# Exploring substitutions in a minibinder against a VOC domain-containing protein

The target is a VOC domain-containing protein from Streptosporangium, or possibly one domain of it: MSILRTYARLWVDDLDQALPLLRKLVGREPDIRFAFDNVKAAAIGHFLVIEVPLEERAQYPASATVVVSDLDELTRQLAAHGGRITVPEAKSEVSRFLYARHVDGAEIEYVEWTPDLVQRIIG

The starting design is a minibinder of 82 residues: SSISSKLRRFFLPNLFHYLVLAALYPDDEDVQEVLKDIAKAASNGDADKLVELLKKLSKKGLSFDPDNFGSPSFFSSFLASD

This is the structural model for those sequences.
């Protein structure tokens, strides 16, 4: 089992104010922007930039999205080291994912992609 | 509303995966339109429309199956954990 990619989650007050620096540092435009209710988000490079009100951020404790080669083995290792699943596994044709909290309190979204999707996005 | 708040808690954990779908299919106008409609239905608190749209993505083979991820069973399980 290996970690294939890590996406950092950036929680910001204003997405439009946050993006200019990231465009400069990453060297390109966001791959996509999305809005839902009072939440806005963009993906740029390996950043997931999420605008949500400060008082609501505690509801979303995950600090990263981590793509792994084997989610079943990841789950076994989490259990062996005192971690637990906080959001049950869901899947699509191209991905499986869950949220887990490590024994020390870190919370991560773990994702497994199909081999074809890994090749397409990571190479 | 209360239903809109529940939909928000359902939608936000899955936001990354909708972003990935949109990035993978930038030239597929049907996928892009469905993703836009999903965001609108979630913002309006229209649970029936959201379920319909998720099933539409599932028929294209591109989404989280509503029965597995899903609208009723995952939604119920997610809300019960609150």
């Amino acid at each position: 089992m290996s970690i294939l990619r890590t996406y950092a989650r950036l929680w910001v007050d204003d997405l439009d104010q946050a993006l200019p620096l990231l465009r400069k540092l990453v060297g390109r435009e966001p791959d996509i922007r999305f809005a839902f209710d009072n939440v806005k988000a963009a993906a740029i490079g390996h950043f997931l930039v999420i605008e949500v009100p400060l008082e609501e951020r505690a509801q979303y404790p995950a600090s990263a999205t981590v793509v792994v080669s084997d989610l079943d083995e990841l789950t076994r290792q989490l259990a062996a080291h005192g971690g637990r699943i906080t959001v049950p596994e869901a899947k699509s044709e191209v991905s499986r994912f869950l949220y887990a909290r490590h024994v020390d309190g870190a919370e991560i979204e773990y994702v497994e992609w199909t081999p074809d999707l890994v090749q397409r996005i990571i190479g | 509303s209360s239903i809109s708040s529940k939909l928000r808690r359902f939608f936000l954990p899955n936001l990354f995966h909708y972003l990935v779908l949109a990035a993978l299919y930038p030239d597929d106008e049907d996928v892009q339109e469905v993703l836009k409609d999903i965001a609108k239905a979630a913002s309006n608190g229209d649970a029936d429309k959201l379920v319909e749209l998720l099933k539409k993505l599932s028929k294209k083979g591109l989404s989280f199956d509503p029965d597995n991820f899903g609208s009723p069973s995952f939604f119920s399980s997610f809300l019960a954990s609150d």

The site is built largely from the target's strands and the loops beside them. It offers hydrophobic side chains such as Ile32, Phe34, Phe36, Val87, Phe97, Tyr99 and Trp113, along with polar ones such as Asp37, Glu56 and Ser95.

All structures and outcomes here are predictions from a structural model, plausible but not verified by experiment. Each candidate is made from the baseline, the best design so far, and compared with it. The first baseline is the starting design, which cannot be placed reliably on the target.

## Phe16Tyr

Up, down, or flat: predicted binding after Phe16Tyr? Down. The substitution adds a hydroxyl to an aromatic ring in the binder's first helix. Neither version has a dependable pose, so contacts cannot explain the drop.

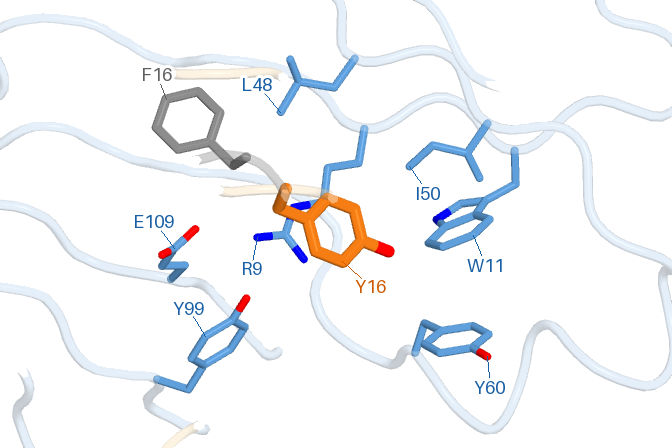
Phe16Tyr, with the old side chain in gray, the new one in orange, and target residues including Leu48, Ile50 and Tyr60 in blue. These views use one predicted model apiece and draw its polar contacts as dashes; the description keeps to bonds found in a majority of the models.

## Arg8Lys

Is modelled binding better after Arg8Lys, or not? Not better; about the same. Lysine keeps the positive charge at this first-helix position. It lies against target Phe36 and Val39, forms salt bridges with Asp37 and Glu56, and hydrogen-bonds to Asn38. These plausible contacts bring no clear advantage, so arginine stays.

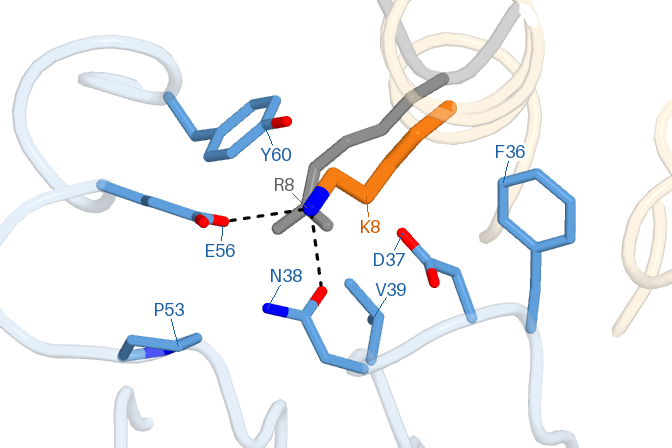
Arg8Lys, with target Phe36, Asp37, Asn38, Val39 and Glu56.

## Leu12Val

What verdict would you give Leu12Val? Neutral; predicted binding is roughly flat. This first-helix side chain becomes shorter but remains hydrophobic. The binder's placement is still uncertain, and leucine is kept.

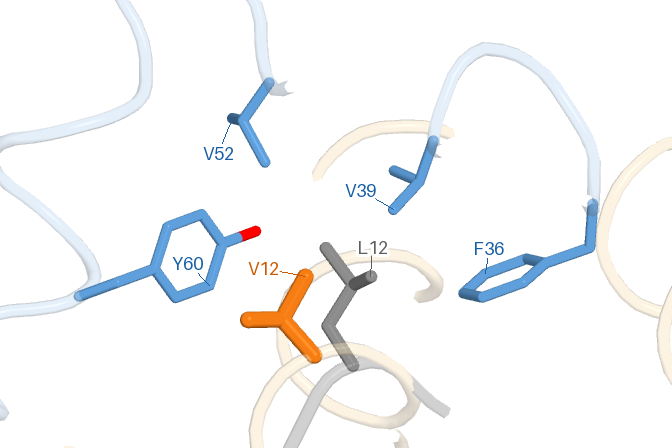
Leu12Val, with target Phe36, Val39, Val52 and Tyr60.

## Arg8Gln

May I ask whether Arg8Gln is bad news for computed binding? No, neither good nor bad. Glutamine removes the charge and rests against target Phe36 without forming salt bridges. Since lysine and glutamine both fare about as well as arginine, charge here does not seem to limit the starting design.

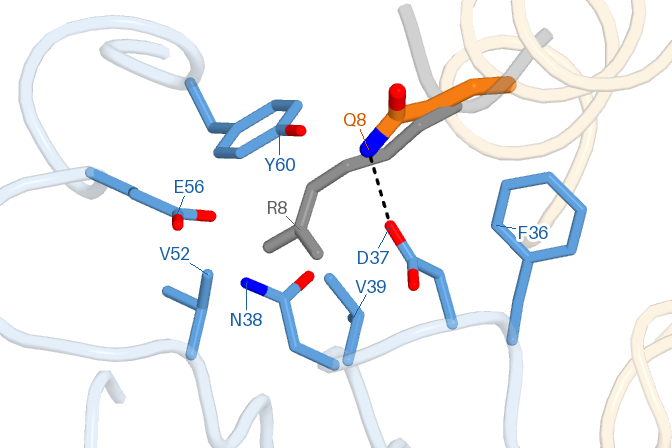
Arg8Gln, with target Phe36, Asp37 and Glu56.

## Phe64Trp

Any predicted binding penalty from Phe64Trp? None, and no bonus either. The larger ring, in a binder loop, meets target Ala90 and Phe97, while its backbone hydrogen-bonds to that of Lys91. The design as a whole gains nothing clear, and the baseline is unchanged.

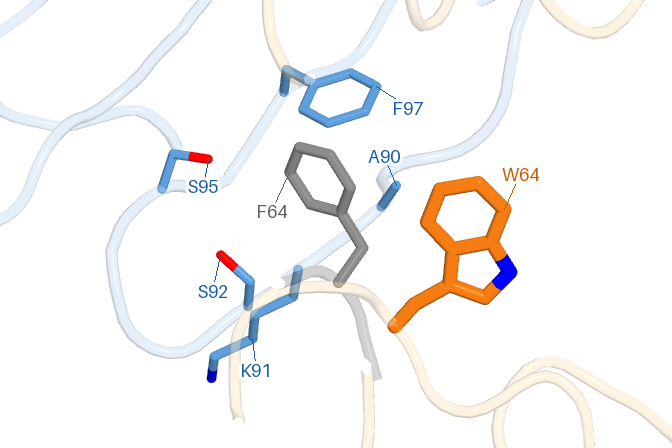
Phe64Trp, with target Ala90, Lys91 and Phe97.

## His17Trp

Does expected binding go up, go down or stay flat after His17Trp? It goes down. A small polar ring in the first helix becomes a bulky double ring. Crowding is possible, but there is no trustworthy pose in which to check.

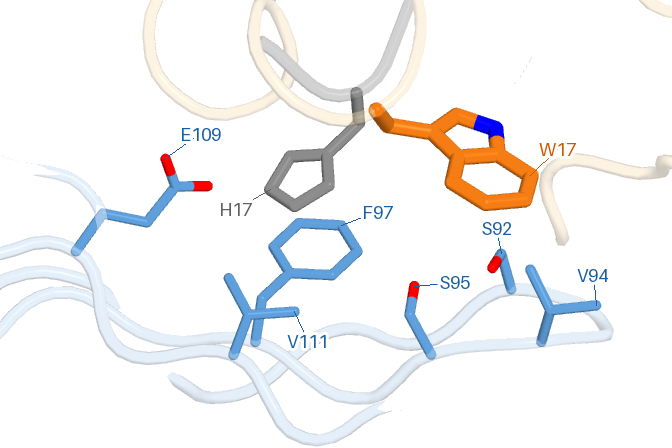
His17Trp, with target Val94, Ser95 and Phe97.

## Phe16His

Is predicted binding better after Phe16His, or not? No, it's worse. Histidine is smaller and more polar than phenylalanine, and the binder's placement remains unresolved. Taken with the tyrosine result, this suggests that position 16 prefers a wholly nonpolar ring.

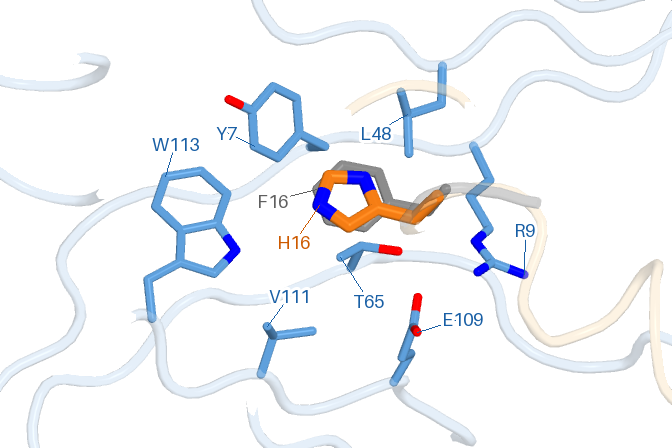
Phe16His, with target Tyr7, Leu48, Val111 and Trp113.

## Leu19Arg

What is your verdict on Leu19Arg? Unfavorable; modelled binding goes down. A hydrophobic side chain in the first helix becomes long and charged. Burying a charge is generally costly, though without a settled pose that explanation is a guess.

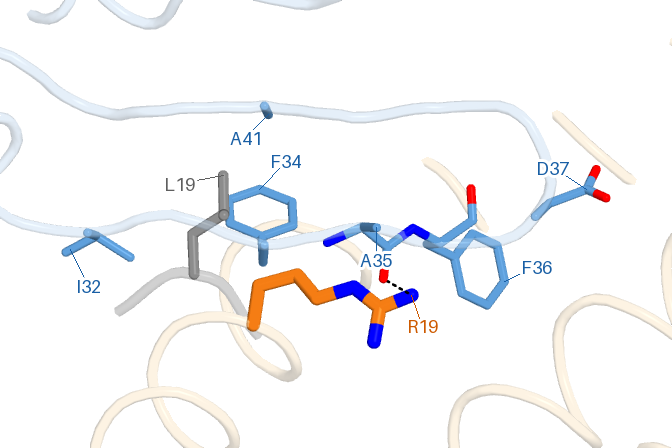
Leu19Arg, with target Ile32, Phe34 and Ala41.

## His17Met

Would you say His17Met is bad news for predicted binding? Yes, it is. A flexible, largely nonpolar chain replaces the ring, and again there are no reliable contacts to compare. With both methionine and tryptophan doing worse, histidine's shape or polarity may matter. The starting design remains the baseline.

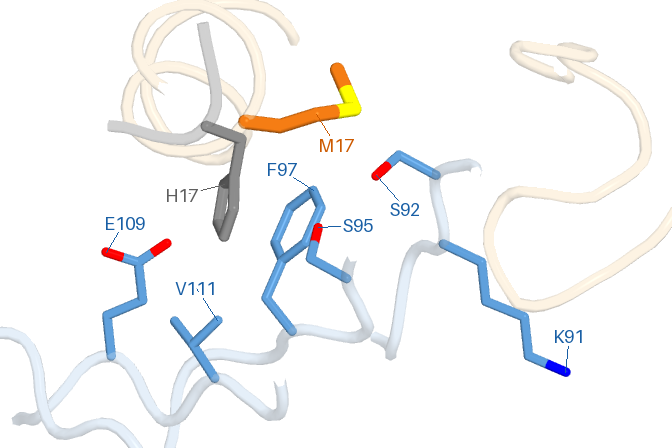
His17Met, with target Ser95, Phe97 and Glu109.

## Pro13Ile

Any computed binding penalty from Pro13Ile? None; it's a large bonus. Where the proline version could not be placed with confidence, binder Ile13 now nestles against target Val87 and Tyr99 and makes a backbone hydrogen bond to Tyr99.

Proline has no backbone amide hydrogen and tends to disrupt helices. Isoleucine restores that hydrogen and supplies a branched hydrophobic side chain, so it may both steady the first helix and fit this nonpolar patch. Pro13Ile is carried forward into the new baseline.

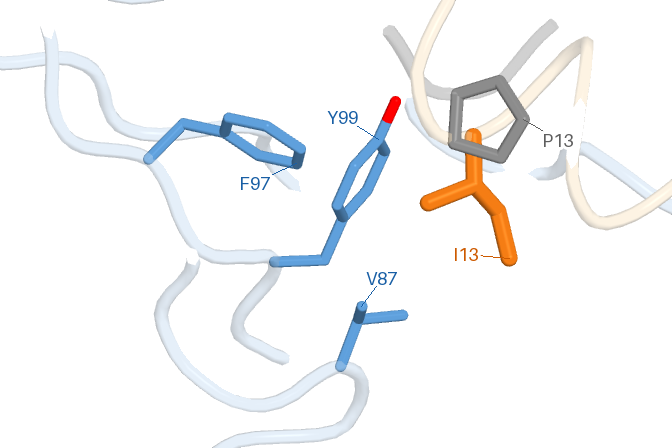
Pro13Ile, with target Val87, Phe97 and Tyr99.

## His17Leu

Up, down, or flat: modelled binding after His17Leu? Down. In the baseline, His17 hydrogen-bonds to target Ser95 and leans on Phe97, whereas leucine only grazes Ser92, Val94 and Ser95. Binder Leu15 and Tyr18 gain packing elsewhere, but Ile13 loses its packing against target Tyr99. A preference for a compact polar ring would fit all three replacements of His17.

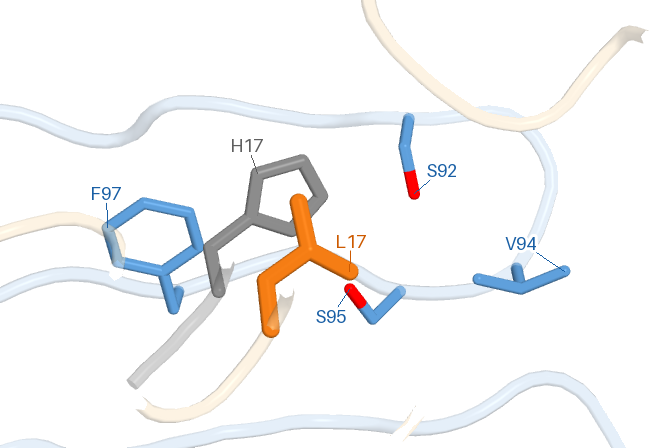
His17Leu, with target Ser92, Val94, Ser95 and Phe97.

## Leu62Ile

Is binding expected to be better after Leu62Ile, or not? No, it's far worse. This binder loop leucine only brushes target Ser92, and isoleucine keeps no lasting contact. Binder Gln32 and Lys36 leave target Phe34, and binder Phe64 leaves Ala90, although His17 gains contacts. The local change hardly explains so large a drop; branching closer to the backbone may reshape the loop.

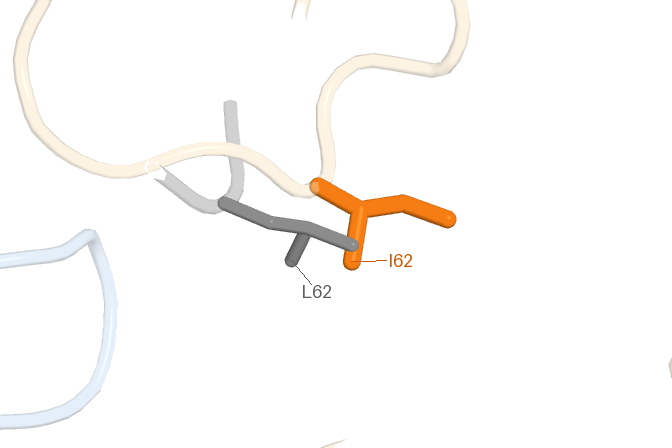
Leu62Ile, with no target residue close enough to be drawn.

## Pro26Ser

What verdict would you give Pro26Ser? Very unfavorable; predicted binding falls sharply. The loop proline makes glancing contact with target Arg120, which serine does not maintain. The whole pose shifts: binder Arg8 gains a salt bridge to target Asp37 but loses its packing against Glu56, and binder Phe11 leaves Val39. Proline's rigidity may hold this loop in a useful shape.

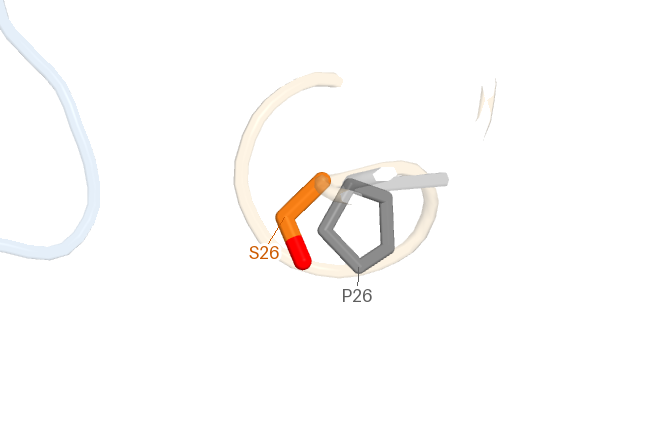
Pro26Ser, with the old binder laid onto the new pose and no target residue near enough to draw.

## Asn14Trp

May I ask whether Asn14Trp is bad news for modelled binding? Neither good nor bad. Asparagine, in the first helix, skims target Phe97, while tryptophan lies against both Phe97 and Ala90. Among other changes, however, binder His17 loses Phe97, and Phe11 and Leu15 lose target Phe36. Gains and losses appear to cancel, so asparagine stays.

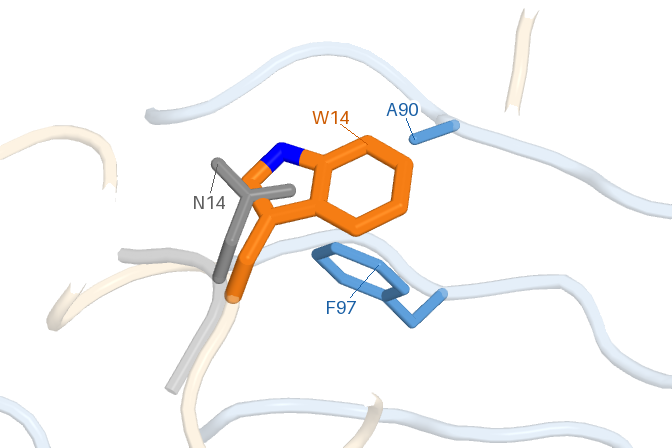
Asn14Trp, with target Ala90 and Phe97.

## Leu35His

Any predicted binding penalty from Leu35His? Yes, a heavy one. From the binder's second helix, leucine contacts target Phe34 and Phe36, but histidine keeps only Phe34. The binder shifts, and despite some new packing, its Phe11 loses target Val39 and its Leu15 loses Phe36. A polar ring probably suits this aromatic patch less well than leucine does.

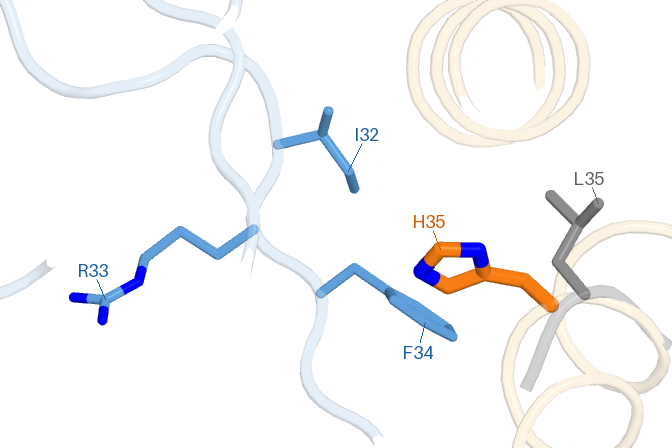
Leu35His, with the old binder laid onto the new pose, beside target Ile32, Arg33 and Phe34.

## Gly61Ala

Does computed binding go up, go down or stay flat after Gly61Ala? It goes down. This loop glycine lightly touches target Ser92 and Glu93, and alanine retains only the touch on Glu93. Farther away, binder Arg8 loses a hydrogen bond to target Asn38. Glycine allows backbone angles that alanine disfavors, which the loop may need.

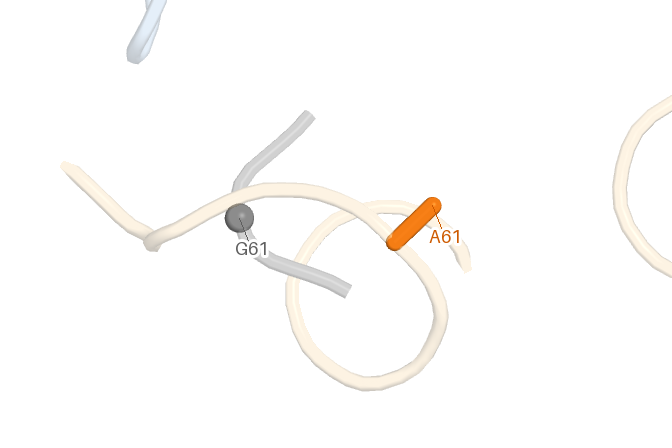
Gly61Ala, with the old binder laid onto the new pose and no target residue close enough to show.

## Phe11Tyr

Is predicted binding better after Phe11Tyr, or not? No, it's worse. Phenylalanine, in the first helix, spans target Phe36 and Val39, while tyrosine keeps only Val39. Binder Leu15 also gives up both residues and meets target Phe34 instead. The added hydroxyl may unsettle this hydrophobic cluster.

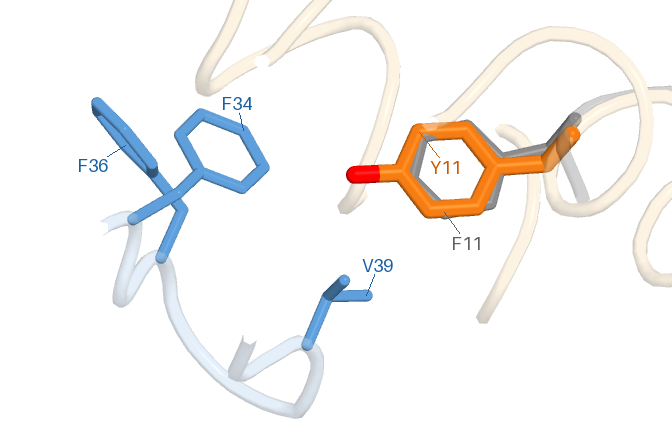
Phe11Tyr, with target Phe34, Phe36 and Val39.

## Ala23Tyr

What is your verdict on Ala23Tyr? Favorable; modelled binding goes up. Both side chains reach target Ile32 from the first helix, but the ring presumably covers more of it than a methyl group can. Elsewhere, binder Leu15 trades target Phe36 for Phe34 and binder Leu62 gains Val94, while Arg8 and Tyr18 lose contacts, so the cause may not be purely local. Ala23Tyr joins Pro13Ile in the baseline.

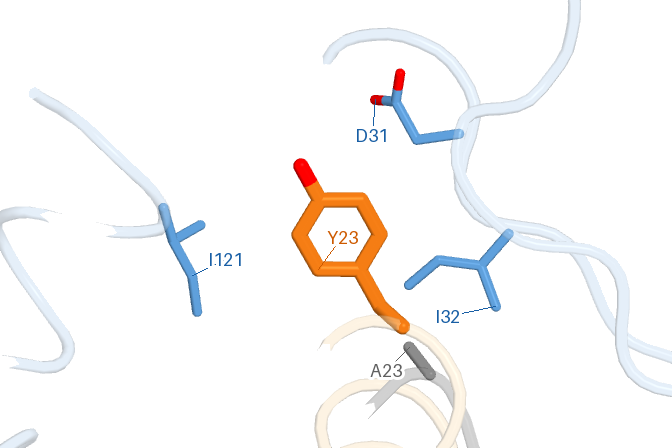
Ala23Tyr, with target Asp31, Ile32 and Ile121.

## Val20Ile

Would you say Val20Ile is bad news for expected binding? Yes, it is. Valine, in the first helix, just reaches target Trp113 and Ile121, and the larger isoleucine sits more fully against Trp113. However, binder Asn14, Leu15 and Ala39 lose target Phe97, Phe34 and Phe36, respectively. The extra bulk may improve one contact at the expense of the wider fit, and valine stays.

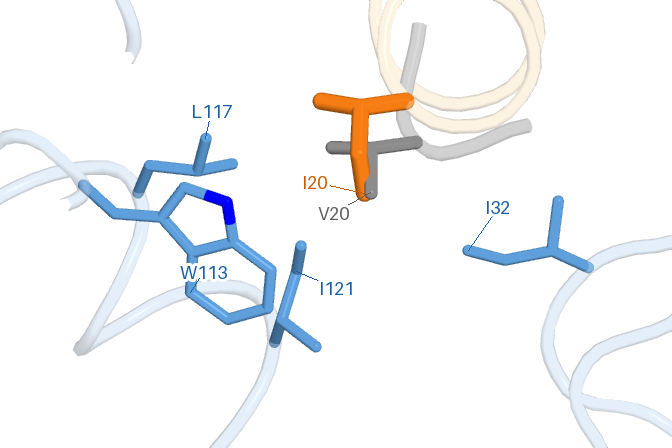
Val20Ile, with target Ile32, Trp113, Leu117 and Ile121.

## Pro13Ile + Ala23Tyr

The best design overall carries Pro13Ile + Ala23Tyr: SSISSKLRRFFLINLFHYLVLAYLYPDDEDVQEVLKDIAKAASNGDADKLVELLKKLSKKGLSFDPDNFGSPSFFSSFLASD

It is predicted to bind far better than the starting design, and its interface is modelled with confidence.

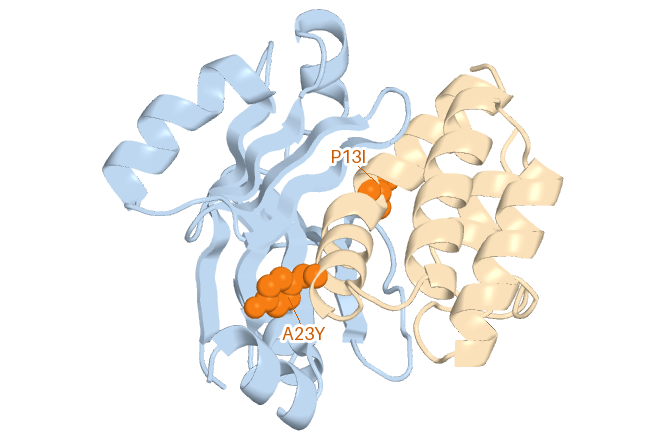
The whole final complex, with the target in pale blue, the binder in pale orange, and the side chains of Pro13Ile + Ala23Tyr as orange spheres.

What, then, does this target want from a binder? The predictions favor a first helix that lays hydrophobic side chains across the target's strands. Isoleucine at binder position 13, against target Val87 and Tyr99, gives the largest gain, and tyrosine at 23, against Ile32, adds to it. Binder Phe16 sits among target Tyr7, Leu48, Thr65, Val111 and Trp113, while binder Phe11, Leu15 and Leu19 cover the patch around target Phe34.

Polar contacts accompany this packing. Binder His17 hydrogen-bonds to target Ser95 and is preferred to every replacement tried. Binder Arg8 forms a salt bridge with target Glu56, although lysine and glutamine do about as well in the starting design. Beyond the first helix, binder Lys36 and Ala39 rest against target Phe36, and binder Gly61 and Leu62 meet the target's loop at Glu93 and Val94.

The predictions disfavor proline at 13, the more polar replacements tried at 11, 16, 19 and 35, and the extra bulk of isoleucine at 20. They also favor keeping the binder's loop residues Pro26, Gly61 and Leu62, where even a small substitution at a lightly contacting position can set the design back.